# Side-chain replacements in a minibinder against a DUF559 protein

The starting design was a 63-residue, three-helix minibinder that sat against a DUF559 domain-containing protein from Pseudomonadota.

Target sequence: MRHPHRERARRLRREQTPAEARLWARLRGRKLHGAKFRRQVPVGPFIADFLCKDLSLVIEADGGQHGDQEDYDARRTAWLEAEGFQVLRFWNHDVLTEIDTVMEVIGAAVHYAQLARLES

Starting binder sequence: MDDEEFEEFKKAIRRILRKNSKDGKTTDEFENMLDRFGKRGVISLSNLIALAKIFLAYVRKKR

This is the structural model for those sequences.
Amino acid sequence: MRHPHRERARRLRREQTPAEARLWARLRGRKLHGAKFRRQVPVGPFIADFLCKDLSLVIEADGGQHGDQEDYDARRTAWLEAEGFQVLRFWNHDVLTEIDTVMEVIGAAVHYAQLARLES
Amino acid sequence: MDDEEFEEFKKAIRRILRKNSKDGKTTDEFENMLDRFGKRGVISLSNLIALAKIFLAYVRKKR
Repeated sequence: MRHPHRERARRLRREQTPAEARLWARLRGRKLHGAKFRRQVPVGPFIADFLCKDLSLVIEADGGQHGDQEDYDARRTAWLEAEGFQVLRFWNHDVLTEIDTVMEVIGAAVHYAQLARLES
Repeated sequence: MDDEEFEEFKKAIRRILRKNSKDGKTTDEFENMLDRFGKRGVISLSNLIALAKIFLAYVRKKR
């Protein structure tokens, strides 16, 4: 069956940015608290840079190019939140220059999301 | 985010957490974490809100 997800499949083949590569090196292989992250994951009409499905957590590296992007990003985040996801978004510059701090923020999110699931 | 905006965010979050948790130690631990991240300058307001929502979900389930 053919449907609009063909566009998303084509985007999954795009080149990984340096910031995305830096994040993936730290996230892959369950290195962060044992959490399983995947790259370039279709989530409804959107493609998540990184997704931990078990924790409903999306991580995004963003170049921040256009003012009109604020409305799009807000609608995207609202849609993801309505589906039960939380989104952490980092500027590419911050990922490249402050990766340890970025990973501490992501690690806190993973930690508390894991605790929330254990308490249920 | 500037220092004044960050302090107002912390006040709002503290109020919400206290209504949803009787455990002051947990609230203090989360606020100390926010202070550490905010001083580093990497975290945006939107990320702080996301962290707070994740933490609040945990606090509500402890109830």

Every structure and every effect on binding described here came from a computer model's assessment of the interface, not from measurement.

Binder helices 2 and 3 lay against a target helix. Met33 and Phe37 from helix 2, with Leu51, Ile54, Phe55, Tyr58 and Lys61 from helix 3, covered the target from Glu104 to Ser120. The binder's connecting loop added Val42 and Ile43. To one side, binder Asn47 hydrogen-bonded to the backbone of target Arg89 in a strand, and binder Lys53 formed a salt bridge with target Glu81.

## Trial 1: p.Leu51Tyr

Replacing Leu51 in binder helix 3 with tyrosine sent computed binding sharply down. Both side chains rested on target Ala108 and Ala109, but binder Met33 lost its contact with target Ala108. Alanines let helices approach closely, probably leaving too little room for a rigid ring.

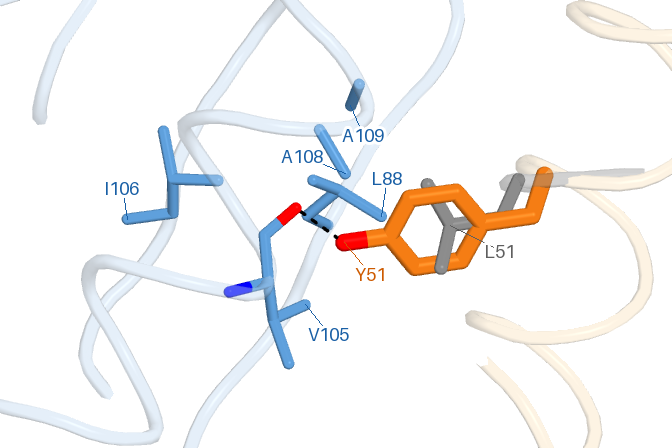
The p.Leu51Tyr site, with the old side chain in gray, the new one in orange and target residues, including Ala108 and Ala109, in blue. Here and below, any dashes link polar atoms that lie close in one sampled model; the text follows the consensus of the predictions, so the two can differ.

## Trial 2: p.Phe37Tyr

With tyrosine for Phe37 in binder helix 2, the design ranked worse. Phenylalanine had touched target Glu104, Val105 and Ala108. Tyrosine gained a hydrogen bond to target Glu104 but left Ala108, suggesting that the polar bond did not repay the lost packing.

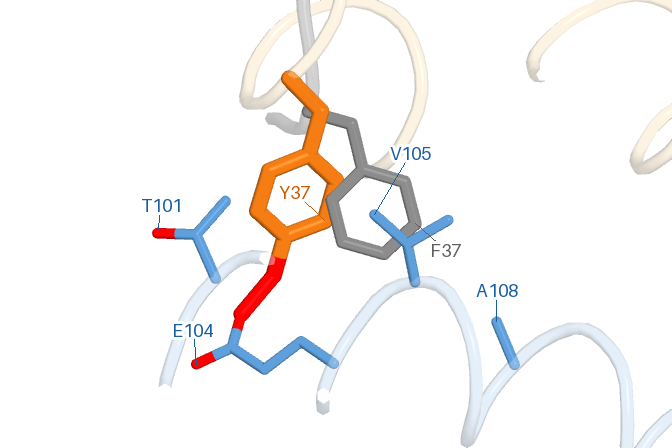
The p.Phe37Tyr replacement beside target Thr101, Glu104, Val105 and Ala108.

## Trial 3: p.Lys61Ala

The modelled interface improved when Lys61, near the end of binder helix 3, became alanine. Alanine kept lysine's contacts with target Ala116 and Ser120 and added Glu119. A small, helix-favoring residue may have fitted more easily than a long, flexible one. This design displaced the start as the running best.

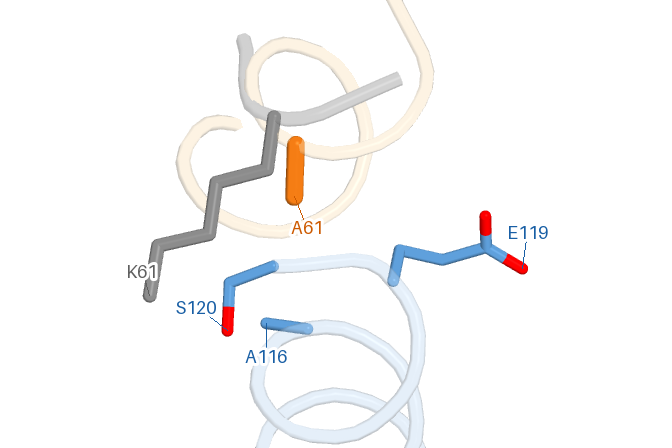
The p.Lys61Ala replacement with target Ala116, Glu119 and Ser120.

## Trial 4: p.Ala50Thr

Threonine in place of Ala50 in binder helix 3 left computed binding about level. Alanine had only grazed the target strand at Gln86, Val87 and Leu88, whereas threonine hydrogen-bonded to the Val87 backbone and leaned on Leu88. Its lower helix preference may have offset these gains, and it was not kept.

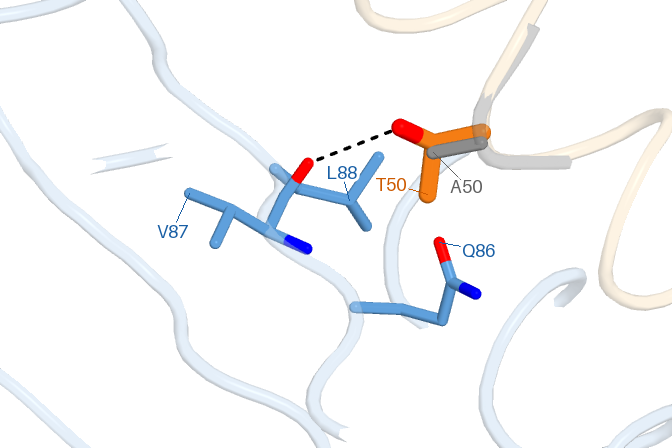
The p.Ala50Thr replacement next to target Gln86, Val87 and Leu88.

## Trial 5: p.Phe55Leu

Changing Phe55 in binder helix 3 to leucine made the modelled interface deteriorate. Either residue met target Tyr112, but binder Glu29 lost its hydrogen bond and packing with that tyrosine, and binder Ala61 lost target Ala116. The flat phenyl ring probably suited this spot better than a branched chain.

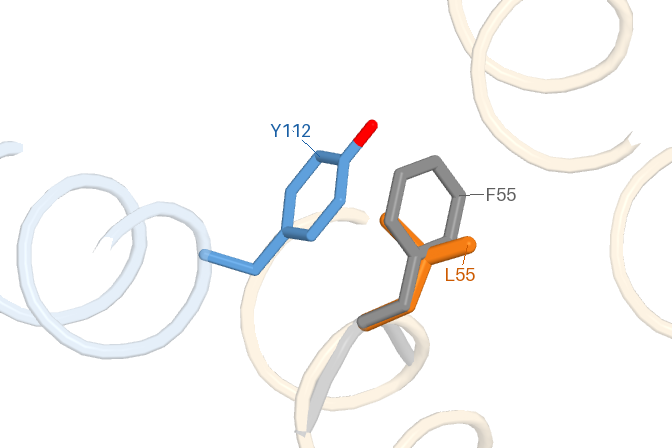
The p.Phe55Leu replacement against target Tyr112.

## Trial 6: p.Arg36Tyr

Computed binding went up with tyrosine for Arg36 in binder helix 2. Arginine had scarcely reached target Glu104, while tyrosine hydrogen-bonded to it. Binder Phe30 also settled on target Tyr112, and binder Arg40 gained packing and a hydrogen bond with target Thr101. In exchange, binder Glu29 left target Tyr112, and the backbone of binder Gly38 lost its hydrogen bond to target Glu104.

The benefit may therefore have come from the wider adjustment as much as from the new bond. The running best now carried p.Arg36Tyr and p.Lys61Ala.

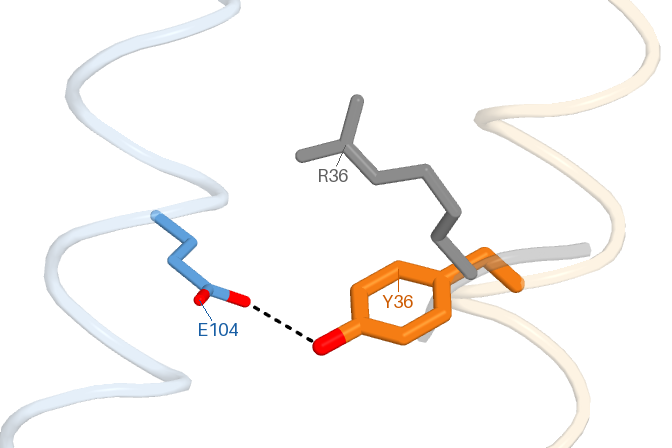
The p.Arg36Tyr replacement near target Glu104, with the old binder overlaid on the new pose.

## Trial 7: p.Arg60Lys

The design with lysine for Arg60 in binder helix 3 ranked about the same. Neither positive side chain made lasting contact with the target. A salt bridge appeared between binder Arg40 and target Glu104 without evident benefit, and Arg60 stayed.

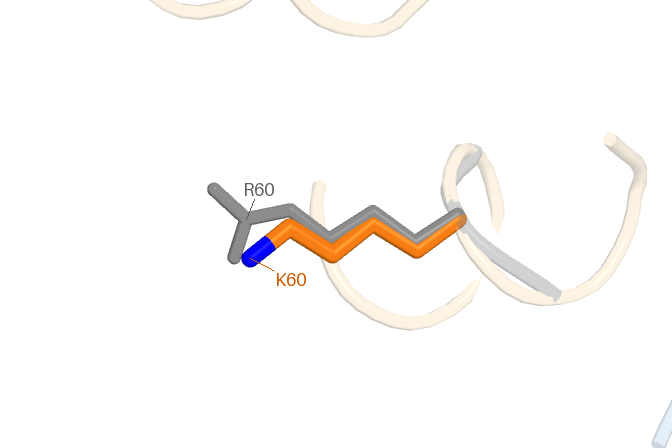
The p.Arg60Lys replacement, with no target residue near enough to draw.

## Trial 8: p.Lys53Arg

Exchanging Lys53 in binder helix 3 for arginine made little difference to computed binding. Both formed a salt bridge with target Glu81 and lay against target Gln86. Either long, positive side chain apparently served, and the running best kept lysine.

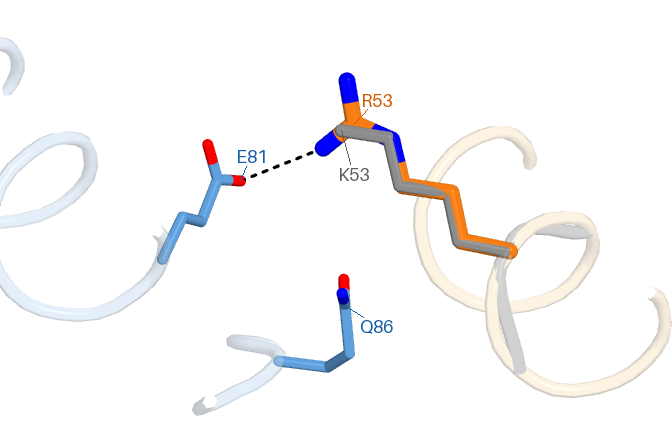
The p.Lys53Arg replacement with target Glu81 and Gln86.

## Trial 9: p.Lys62Leu

Leucine for Lys62, at the end of binder helix 3, ranked worse. Both residues touched target Glu119, so the contacts alone did not explain the drop. A positive side chain may suit that acidic neighbor better than a hydrophobic one, even without a salt bridge.

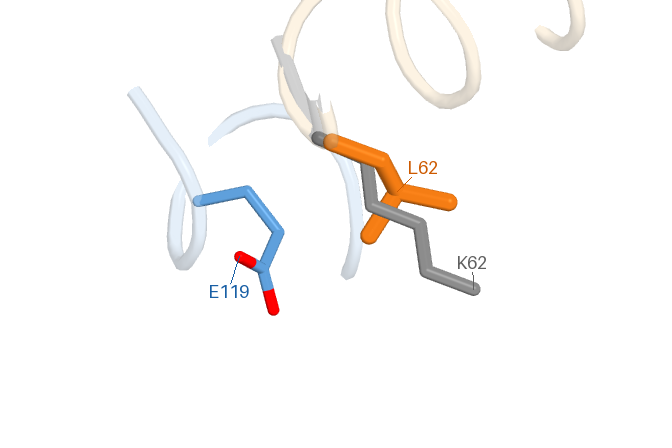
The p.Lys62Leu replacement beside target Glu119.

## Trial 10: p.Lys53His

When binder Lys53 became histidine, the modelled interface deteriorated greatly. Histidine, shorter and usually uncharged, retained the contact with target Gln86 but not the salt bridge to target Glu81. Binder Phe30 also lost target Tyr112, and binder Ile43 lost target Thr101, although binder Glu29, Tyr36 and Ala61 gained contacts. The missing charge and the shifted packing may both have contributed.

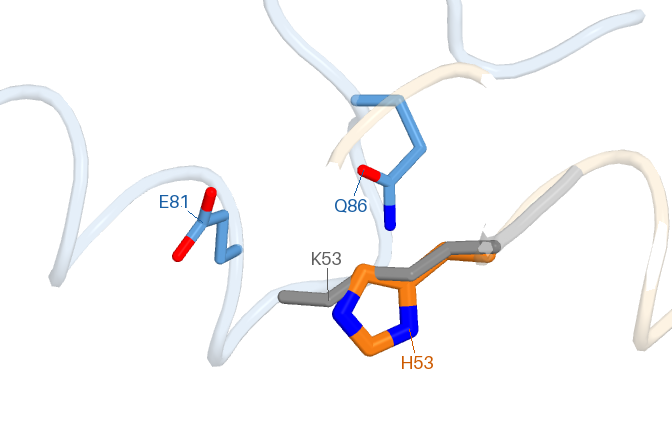
The p.Lys53His replacement with target Glu81 and Gln86.

## Trial 11: p.Ile54Thr

Computed binding went down steeply with threonine for Ile54 in binder helix 3. Isoleucine had nestled among target Gln86, Ala109, Tyr112 and Ala113, which threonine only brushed. Binder Tyr58 also came away from target Tyr112. The smaller, more polar residue probably left a largely hydrophobic hollow underfilled.

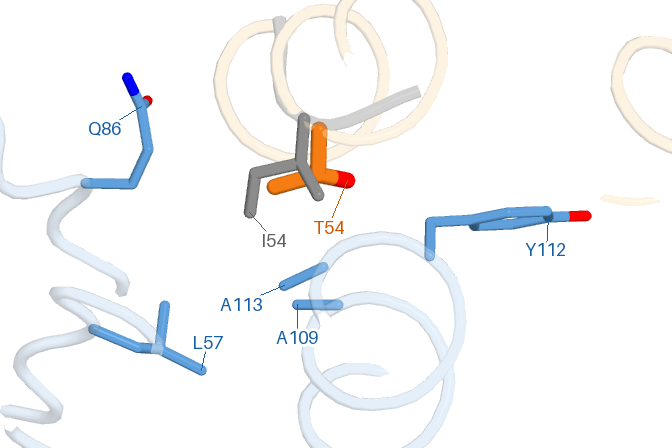
The p.Ile54Thr replacement among target Leu57, Gln86, Ala109, Tyr112 and Ala113.

## Trial 12: p.Phe37Tyr

Tyrosine for binder Phe37, this time next to Tyr36, ranked far worse than the running best. It again hydrogen-bonded to target Glu104 and lost target Ala108, and it now touched target Thr101 too. Binder Tyr36 lost its bond to target Glu104, and binder Tyr58 lost target Tyr112. Accommodating the hydroxyl may have pulled the ring from its hydrophobic seat.

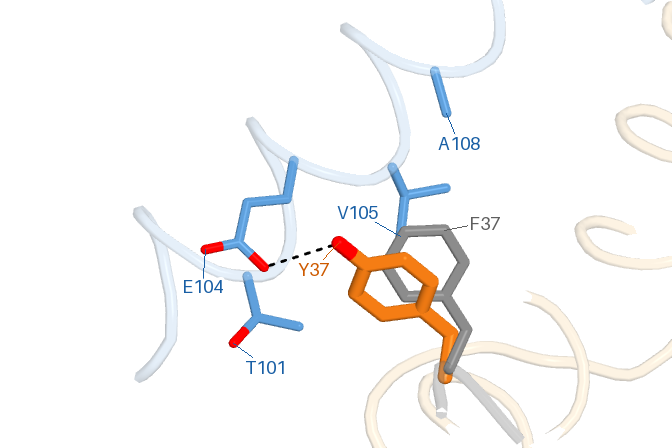
The p.Phe37Tyr replacement with target Thr101, Glu104, Val105 and Ala108.

## Trial 13: p.Ala12Glu

Glutamate for Ala12 in binder helix 1 left the modelled interface essentially unchanged. Neither residue had a stable contact with the target, so the added charge was probably too remote to matter. It was not carried forward.

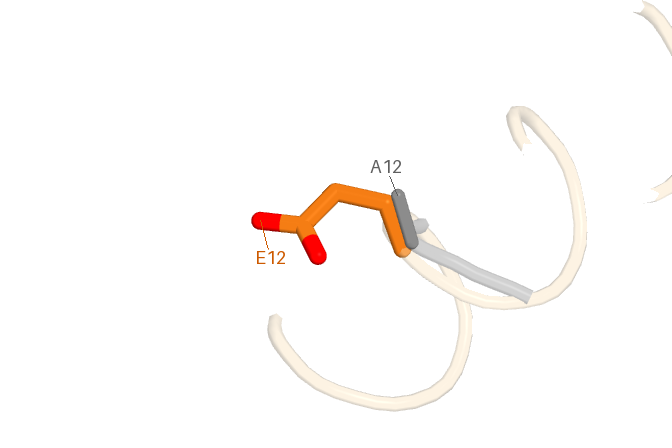
The p.Ala12Glu replacement, with no target residue within drawing range.

## Trial 14: p.Phe37Trp

With tryptophan for binder Phe37, computed binding held roughly steady. Tryptophan hydrogen-bonded to target Glu104 while preserving the packing on target Glu104, Val105 and Ala108. Elsewhere, binder Met33 lost target Ala108, binder Val42 lost target Thr101, and binder Tyr36 lost its hydrogen bond. The running best kept phenylalanine.

Since tryptophan and tyrosine both cost Tyr36 its bond, that loss alone was unlikely to explain trial 12. Whether the ring stayed on target Ala108 matched the outcomes better.

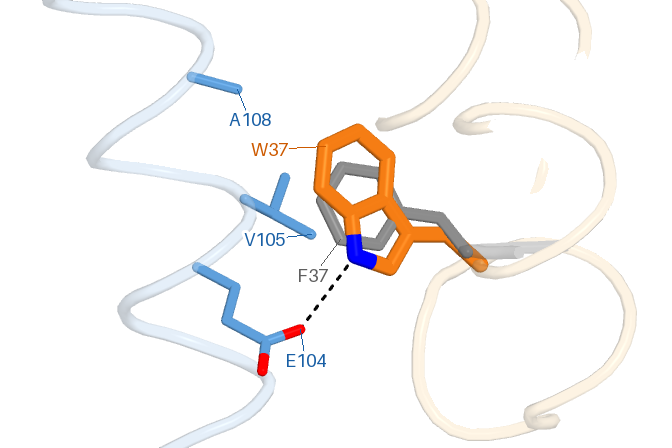
The p.Phe37Trp replacement against target Glu104, Val105 and Ala108.

## Trial 15: p.Ala50Glu

Replacing binder Ala50 with glutamate gave a design that ranked about the same. Where alanine had hardly met the target strand, glutamate hydrogen-bonded to Gln86 and rested on Leu88. However, it brought a negative charge close to target Glu81, and binder Lys53 lost both its salt bridge and its contact with target Gln86. Gains and losses plausibly cancelled, and alanine stayed.

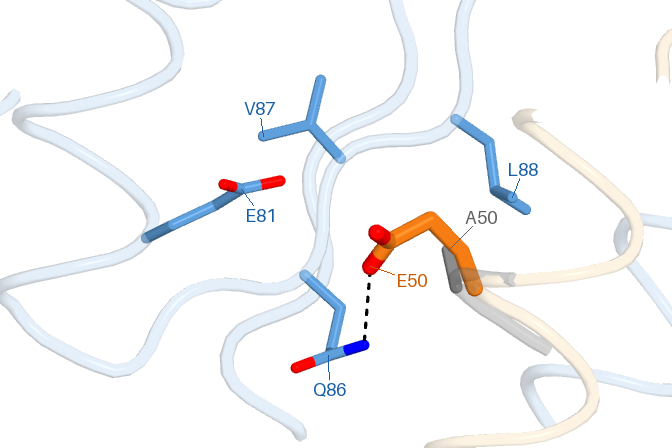
The p.Ala50Glu replacement near target Glu81, Gln86, Val87 and Leu88.

## Trial 16: p.Phe55Trp

Tryptophan for binder Phe55 caused a large deterioration in the modelled interface. The ring still met target Tyr112, and binder Tyr36 gained packing against target Glu104. But binder Phe30 left target Tyr112 and binder Ile43 left target Thr101, suggesting that the extra bulk disturbed the surrounding fit.

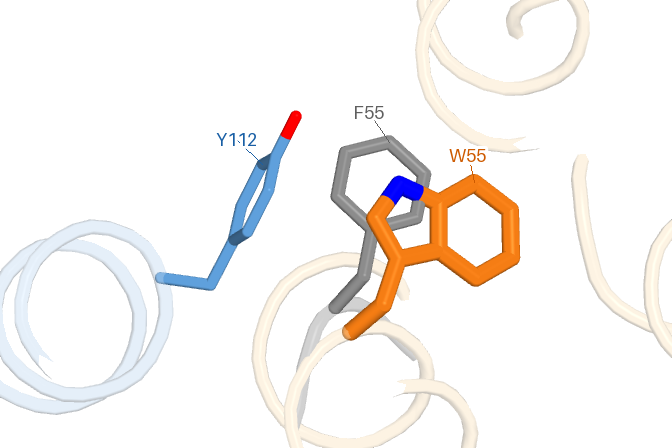
The p.Phe55Trp replacement beside target Tyr112.

## Trial 17: p.Phe55Tyr

Computed binding went down when binder Phe55 became tyrosine. Contact with target Tyr112 persisted, and binder Tyr36 and Ala61 gained contacts. Meanwhile, binder Phe30, Met33 and Ile43 parted from target Tyr112, Ala108 and Thr101, respectively. Even an added hydroxyl seemed enough to unsettle the packing here.

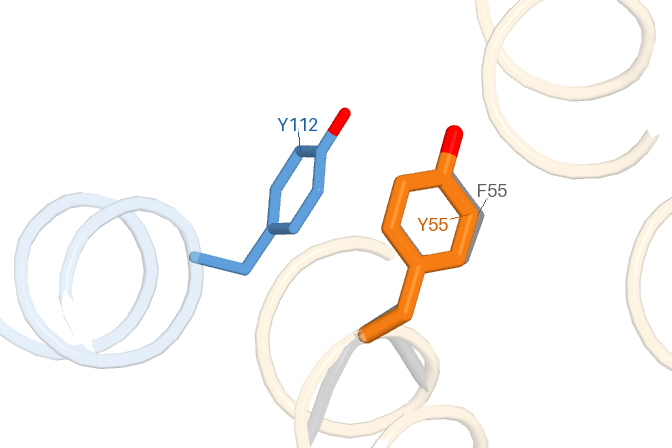
The p.Phe55Tyr replacement with target Tyr112.

## Trial 18: p.Lys62Arg

Arginine for binder Lys62 scarcely moved the ranking. It lay against target Glu119 as lysine had, and was not adopted. Set beside the result for leucine, this supported the inference that positive charge was useful at this position.

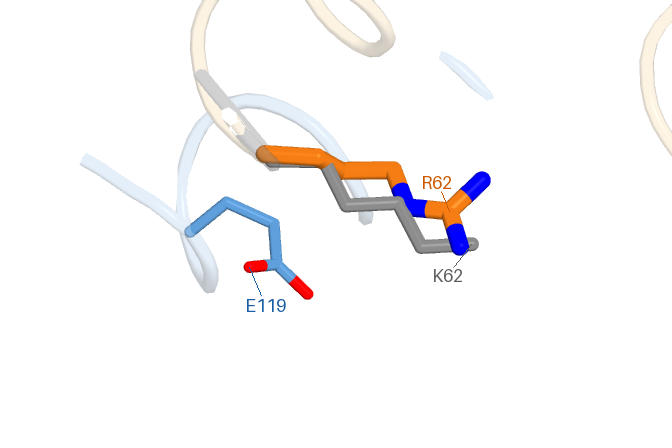
The p.Lys62Arg replacement next to target Glu119.

## Trial 19: p.Leu51Tyr

Tyrosine for binder Leu51, now alongside Tyr36 and Ala61, ranked far worse. It still sat on target Ala108 and Ala109, and binder Ala61 regained target Ala116 and Ser120. Yet binder Phe30, Ile43 and Lys62 lost target Tyr112, Thr101 and Glu119, respectively. Large drops in both backgrounds pointed to a poor fit for tyrosine itself.

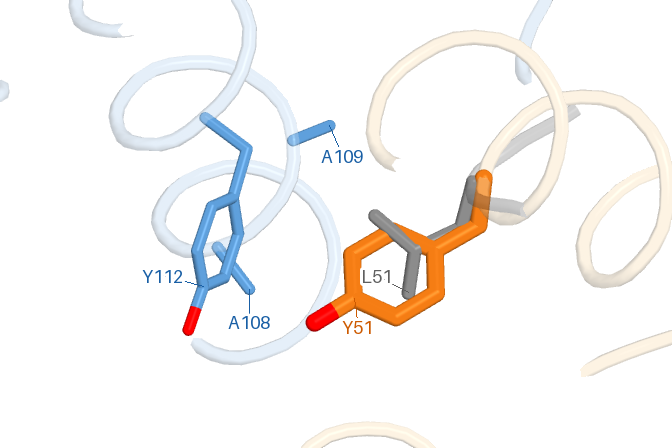
The p.Leu51Tyr replacement with target Ala108, Ala109 and Tyr112.

## The resulting design

The overall best was the design from trial 6, carrying p.Arg36Tyr and p.Lys61Ala. It ranked far better than the start, and its interface was predicted with confidence.

Final binder sequence: MDDEEFEEFKKAIRRILRKNSKDGKTTDEFENMLDYFGKRGVISLSNLIALAKIFLAYVRAKR

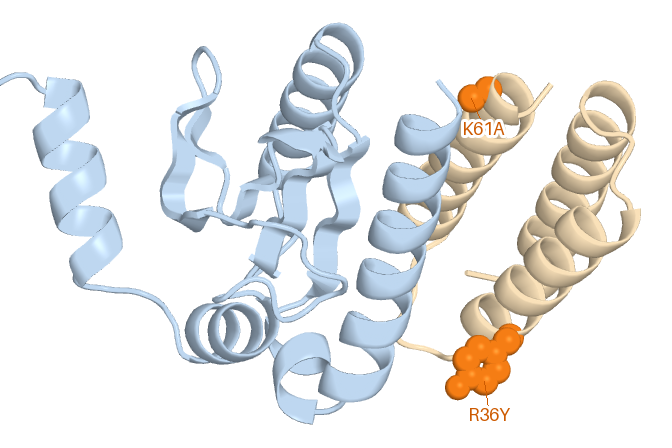
The whole final complex, with the target in pale blue, the binder in pale orange and the side chains changed by p.Arg36Tyr and p.Lys61Ala as orange spheres.

## What this target wants from a binder

The predictions favored a closely fitted hydrophobic core against the target helix. Binder Leu51 lay over target Ala108 and Ala109, binder Ile54 filled the neighboring hollow, and binder Phe55 met target Tyr112. Binder position 37 accepted phenylalanine or tryptophan, both of which reached target Ala108. Binder Phe30, Met33, Arg40, Val42, Ile43, Asn47 and Tyr58 also formed part of the interface, but their preferences went untested.

Both gains came at the edges, from a tyrosine at binder position 36 that hydrogen-bonded to target Glu104 and from a small alanine at position 61. The predictions also favored lysine or arginine at binder positions 53 and 62, facing target Glu81 and Glu119.

They disfavored tyrosine at binder positions 37 and 51, threonine at 54, and leucine, tyrosine or tryptophan at 55, as well as histidine at 53 and leucine at 62. Extra hydrogen bonds from binder positions 37 and 50 brought no predicted gain, so a new contact was best judged together with whatever it displaced.